The target is the bacterial small ribosomal subunit protein bS6: MRKYEVLFIANPDIDEDSLNGVIEKISGWIQASGGVVEKVENWGKKRLTYRIQKQRDGQYVLITANMEPSATKELSNNLRFVESIIRSMITLVEE

The starting nanobody, numbered straight along its chain: QVQLQESGGGLVQAGGSLRLSCAASGSTGPFNWMGWYRQAPGKLRELVAAISSSGTTNYADSVKGRFTISRDNAKNTVYLQMNSLKAEDTAVYYCNALLRESGRYRVYWGQGTQVTVSS

All structures and effects on binding described here come from computation, and none has been measured in an experiment.

## Variant 1: N32D + A50L + S53K + L98M

In the starting binder, N32 in CDR1 hydrogen-bonds to the target's N20 and rests against its E24. In CDR2, A50 grazes target Q31 and S53 hydrogen-bonds to E24, while L98 in CDR3 touches target V40. With N32→D + A50→L + S53→K + L98→M, predicted affinity falls sharply, and no reliable bound pose emerges. Aspartate near E24 could be repelled, but no single change can be blamed.

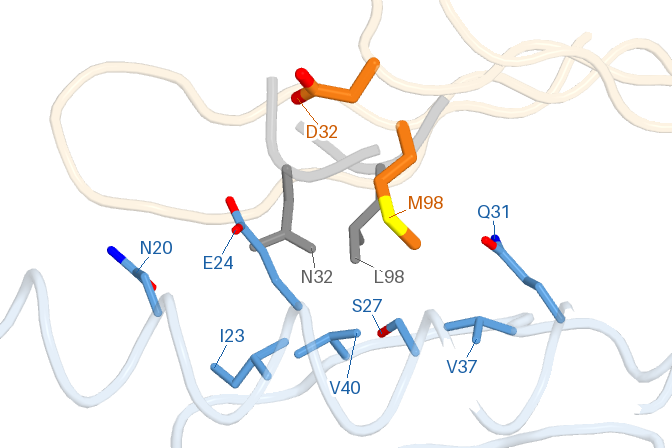
L98→M and N32→D near target N20, E24 and V40, with old side chains in gray, new ones in orange and target residues in blue. Each close-up shows one of several predicted models, with close polar atoms joined by dashes; the description keeps to bonds found in a majority of the models.

## Variant 2: S52R

S52→R replaces a small CDR2 residue that touches and hydrogen-bonds to target E24. The predicted effect is strongly negative. Arginine still touches E24 but forms no salt bridge, bonding instead to the target backbone at G28. Binder W33 loses its contacts with both residues, suggesting that the long side chain crowds its neighbor.

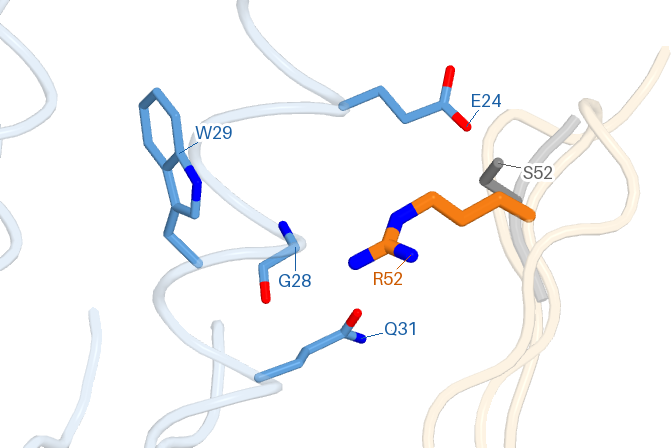
S52→R with target E24, G28, W29 and Q31.

## Variant 3: S54I

Binder S54, also in CDR2, offers another hydrogen bond to target E24. S54→I is predicted to weaken binding. Isoleucine makes no lasting contact, and binder Y105 no longer leans on target N20. The likely cost is the lost hydroxyl, a good partner for a carboxylate.

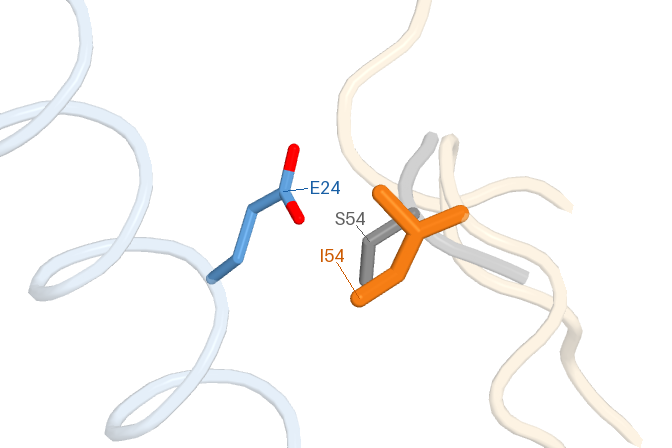
S54→I beside target E24.

## Variant 4: W33L

W33→L changes a CDR1 tryptophan that lies along a target helix, covering E24, G28 and Q31 and bonding to the E24 backbone. Predicted affinity decreases steeply. Leucine reaches only S27 and Q31, and binder S52 loses its hold on E24. A broad ring probably supports this part of the interface better than a short branched chain.

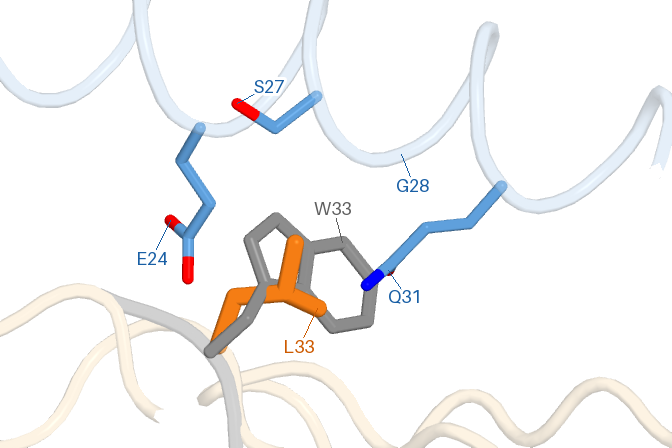
W33→L against target E24, S27, G28 and Q31.

## Variant 5: S53L

The binder's S53 hydrogen-bonds to target E24, and S53→L puts a larger, nonpolar group in its place. Predicted affinity is much lower. The complex has no dependable pose to inspect, though bulk beside the glutamate is a plausible problem.

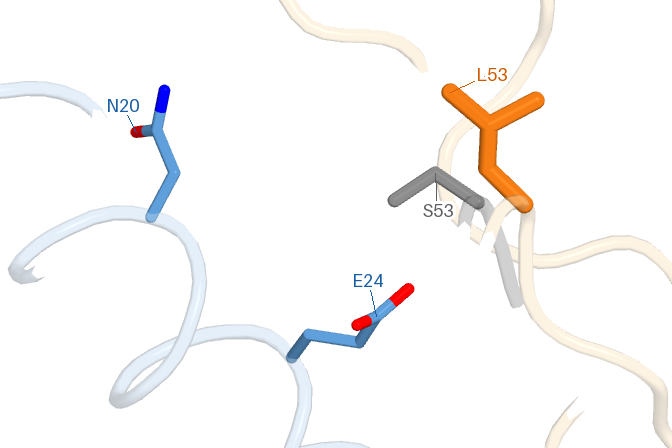
S53→L near target N20 and E24.

## Variant 6: W33N + S54K + R100L + V107L

W33→N + S54→K + R100→L + V107→L touches all three binder loops. W33 covers the target helix and S54 bonds to E24. In CDR3, R100 forms a salt bridge with target D17 and touches N20, while V107 meets target E38. Predicted affinity falls a long way, with no convincing pose. Losing a ring, a hydroxyl and a salt bridge together may be too much, but their shares cannot be separated.

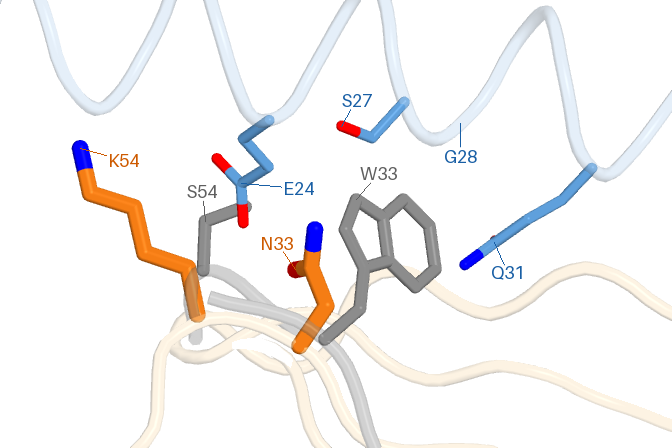
W33→N and S54→K, laid onto the earlier design's pose, with target E24, S27, G28 and Q31.

## Variant 7: W33Y

W33→Y tries a different ring at the binder position that spans target E24, G28 and Q31. The predicted effect is negative. Tyrosine rests only on S27, without tryptophan's bond to the E24 backbone, and binder N58 loses its hydrogen bond to Q31. The smaller ring seems unable to replace what tryptophan does in this setting.

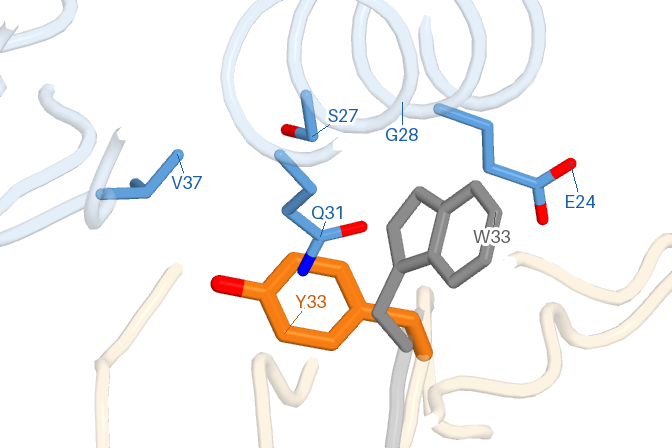
W33→Y with target E24, S27, G28, Q31 and V37.

## Variant 8: N32I

Binder N32 hydrogen-bonds to both the side chain and backbone of target N20, and touches E24. With N32→I, predicted affinity rises. Isoleucine nestles against N20 and E24, and binder Y105 gains contact with target N42, although R100 loses its D17 salt bridge and its contact with N20. Even polar residues have carbon-rich stretches, and covering these may be worth more than exposed hydrogen bonds. This becomes the best design so far, and I32 is carried forward.

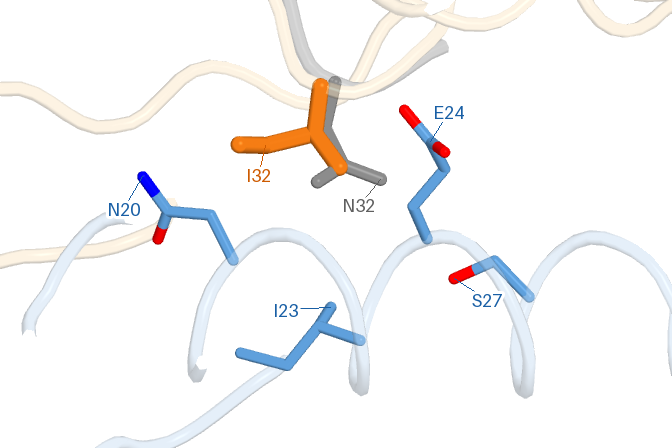
N32→I against target N20, I23, E24 and S27.

## Variant 9: S53D + S54I + N58M + V107I

In the best design so far, S53 and S54 bond to target E24, N58 in CDR2 bonds to the target backbone at G28, and V107 touches target E38. S53→D + S54→I + N58→M + V107→I is predicted to weaken binding greatly. M58 spreads over G28, Q31 and A32, and I107 over V37, E38 and K39. However, I54 merely touches E24, and D53 sets a negative charge beside it. Repulsion and lost hydrogen bonds probably outweigh the added contact.

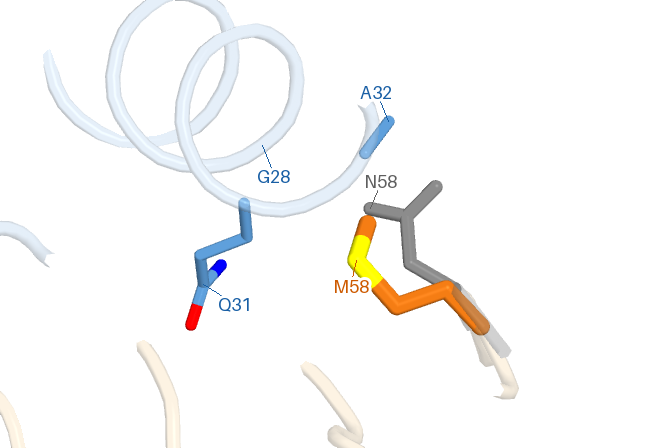
N58→M with target G28, Q31 and A32.

## Variant 10: W33Y

W33→Y is now made alongside I32, where the binder's tryptophan hydrogen-bonds to target S27 and lies against S27 and V37. Predicted affinity is essentially unchanged, and the change is not kept. Tyrosine again touches S27. Tryptophan has already given up its E24 and G28 contacts here, which may explain why the swap costs less than in variant 7.

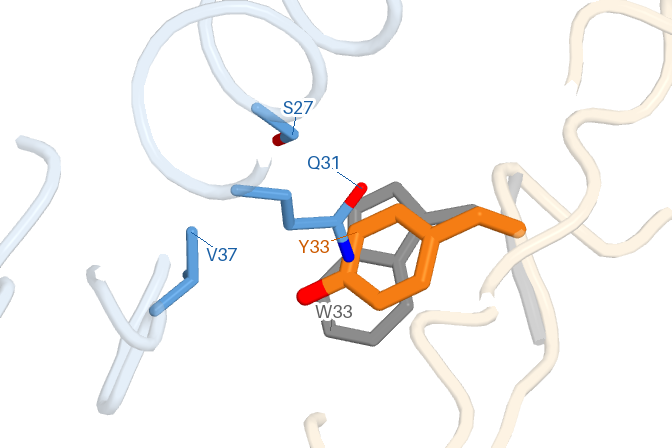
W33→Y with target S27, Q31 and V37.

## Variant 11: W33N

W33→N puts a small amide in place of the binder ring that contacts target S27 and V37. Predicted affinity is far lower. Asparagine only skims the helix, binder I32 loses contact with target N20, and S52 loses its bond to E24. As with leucine, removing the ring appears to unsettle the neighbors.

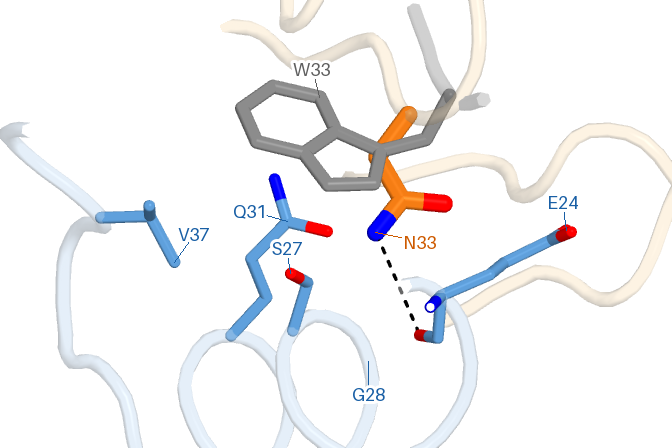
W33→N near target E24, S27, G28, Q31 and V37.

## Variant 12: P30I + W33Y + S53A + T57I

Binder P30 in CDR1 and T57 in CDR2 have no lasting target contact, whereas W33 meets S27 and V37, and S53 bonds to E24. With P30→I + W33→Y + S53→A + T57→I, predicted affinity increases. I30 brushes target N20, Y33 sits on S27, A53 lightly touches E24, and I57 stays clear. Binder I32 now also reaches target I23, a nonpolar contact that may help. W33→Y alone was neutral, and the contacts do not reveal which change matters. All four are carried forward in the new best design so far.

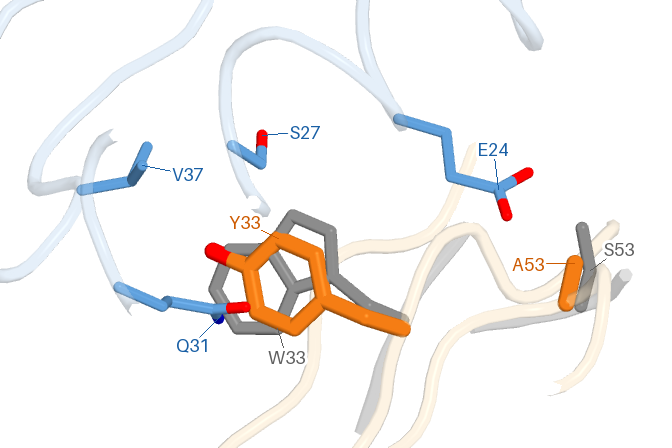
W33→Y and S53→A with target E24, S27, Q31 and V37.

## Variant 13: A50N

A50→N enlarges a binder residue that only just reaches target Q31. The predicted effect is large and negative. Asparagine presses against Q31 and hydrogen-bonds to it, but binder I32 loses target I23. Burying a polar amide may cost more than its bond returns, though the contacts alone do not explain so large a drop.

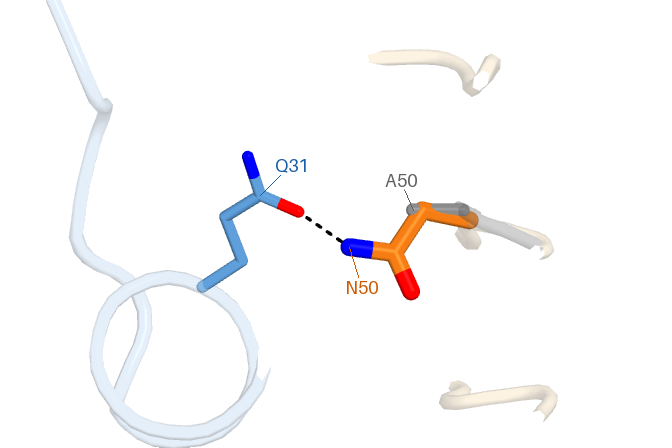
A50→N beside target Q31.

## Variant 14: I32V + Y33G + S52P + N58F

I32→V + Y33→G + S52→P + N58→F alters four binder residues along the target helix. I32 covers N20, I23 and E24, Y33 touches S27, S52 bonds to E24, and N58 bonds to G28 and touches A32. Predicted affinity decreases markedly. The pose shifts, leaving V32 on E24, P52 on G28, F58 on A32 and G33 hardly in contact. Binder R100 gains a salt bridge to E24, but both serine positions lose their bonds to it, which probably contributes along with the missing ring.

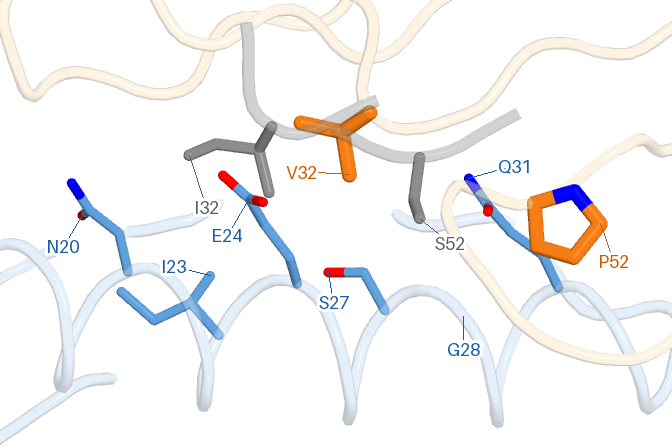
I32→V and S52→P along target N20, I23, E24 and G28.

## Variant 15: S54D + R100Y + Y105M + V107K

Binder S54 bonds to target E24, and R100 now pairs with E16 and bonds to N20. In CDR3, Y105 also bonds to N20 and covers I23, V40 and N42, while V107 touches E38. S54→D + R100→Y + Y105→M + V107→K is predicted to weaken binding severely. No trustworthy pose remains. Adding an acid near E24 and removing a salt bridge and a well-placed ring could all play a part.

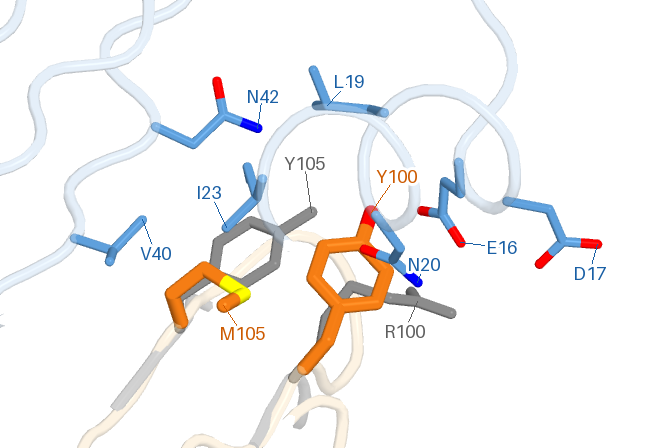
Y105→M and R100→Y, laid onto the earlier design's pose, with target E16, N20, I23, V40 and N42.

## Variant 16: Y105F

Y105→F removes the hydroxyl from the binder tyrosine that bonds to target N20 and covers I23, V40 and N42. Predicted affinity holds about level, so Y105 stays. Phenylalanine keeps the ring contacts without the hydrogen bond, suggesting that the ring does most of the work.

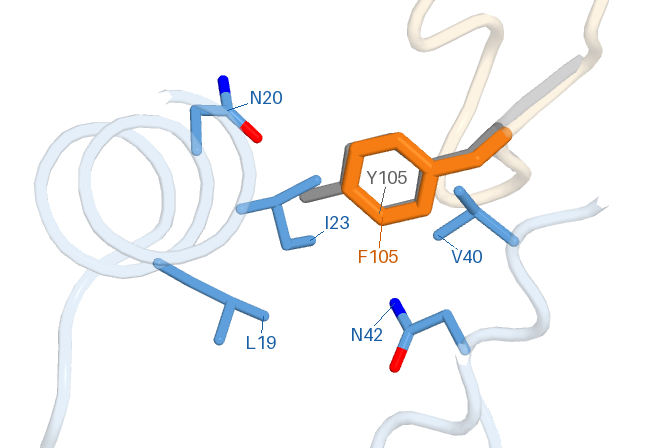
Y105→F among target L19, N20, I23, V40 and N42.

## Variant 17: A50V

A50→V adds two methyl groups where the binder lightly touches target Q31. The predicted effect is neutral, and alanine is retained. Valine makes fuller contact with Q31, while binder I32 loses I23. Asparagine caused that same loss, so its much poorer result more likely reflects its polarity or shape.

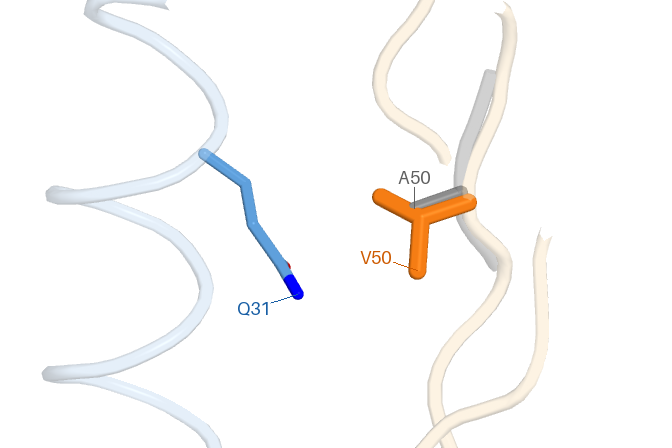
A50→V beside target Q31.

## Variant 18: L98F

Binder L98 rests on V40 in a target strand. After L98→F, predicted affinity falls heavily. Phenylalanine reaches S27 and V37 as well as V40, but binder I32 loses N20 and I23, and S54 loses its backbone bond to E24. The larger ring may wedge the neighboring loops away from the helix.

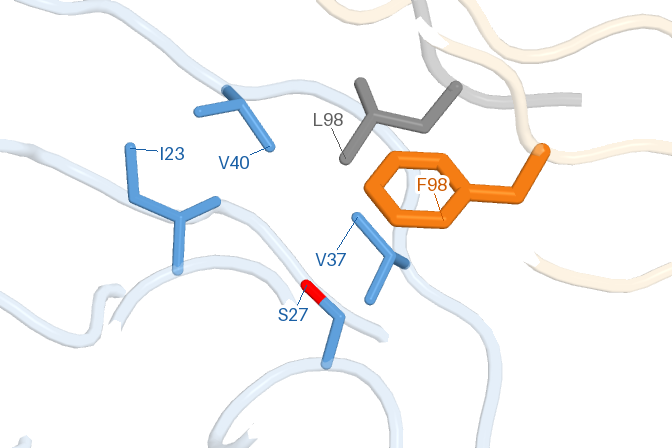
L98→F among target I23, S27, V37 and V40.

## Variant 19: I32Y

I32→Y places an aromatic ring where the binder's isoleucine fits against target N20, I23 and E24. Predicted affinity is much lower, and the binder finds no well-defined pose. Tyrosine is probably too bulky for this spot.

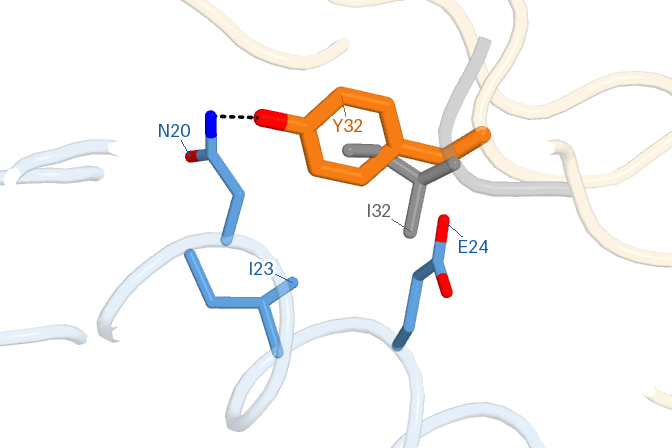
I32→Y near target N20, I23 and E24.

## What this target wants from a binder

The best design overall is variant 12, which carries P30→I + N32→I + W33→Y + S53→A + T57→I and has higher predicted affinity than the start: QVQLQESGGGLVQAGGSLRLSCAASGSTGIFIYMGWYRQAPGKLRELVAAISASGTINYADSVKGRFTISRDNAKNTVYLQMNSLKAEDTAVYYCNALLRESGRYRVYWGQGTQVTVSS

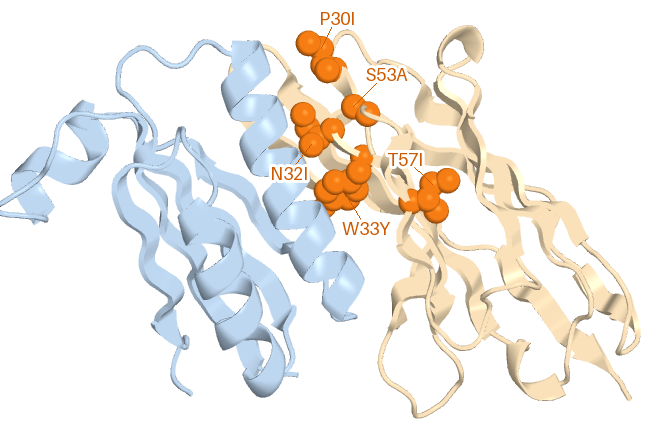
The final complex, with the target in pale blue, the binder in pale orange and side chains that differ from the start as orange spheres.

Along the target helix, the predictions favor a medium-sized nonpolar residue at binder position 32, with isoleucine covering N20, I23 and E24. Position 33 does best with an aromatic ring, and tyrosine matches tryptophan once I32 is present. Target E24 is best served by small hydrogen-bonding serines at 52 and 54, with a small residue such as alanine between them. Alanine or valine suits position 50, opposite Q31.

Toward the target's strands, the predictions favor leucine over phenylalanine at 98 and a ring at 105, whose hydroxyl appears optional. Binder R100 pairs with target E16, N58 bonds to G28, V107 touches E38, and framework residues Y37, L47 and W109 meet the target around Q31, G35 and V36, though none of these was tested alone.

The predictions argue against bulky side chains at 32, 52, 53 and 98, asparagine at 50, and removing the ring at 33. Acids near E24 also look unfavorable, although they appeared only in combinations. Extra contacts at one position are not expected to help when they cost its neighbors their hold on the helix.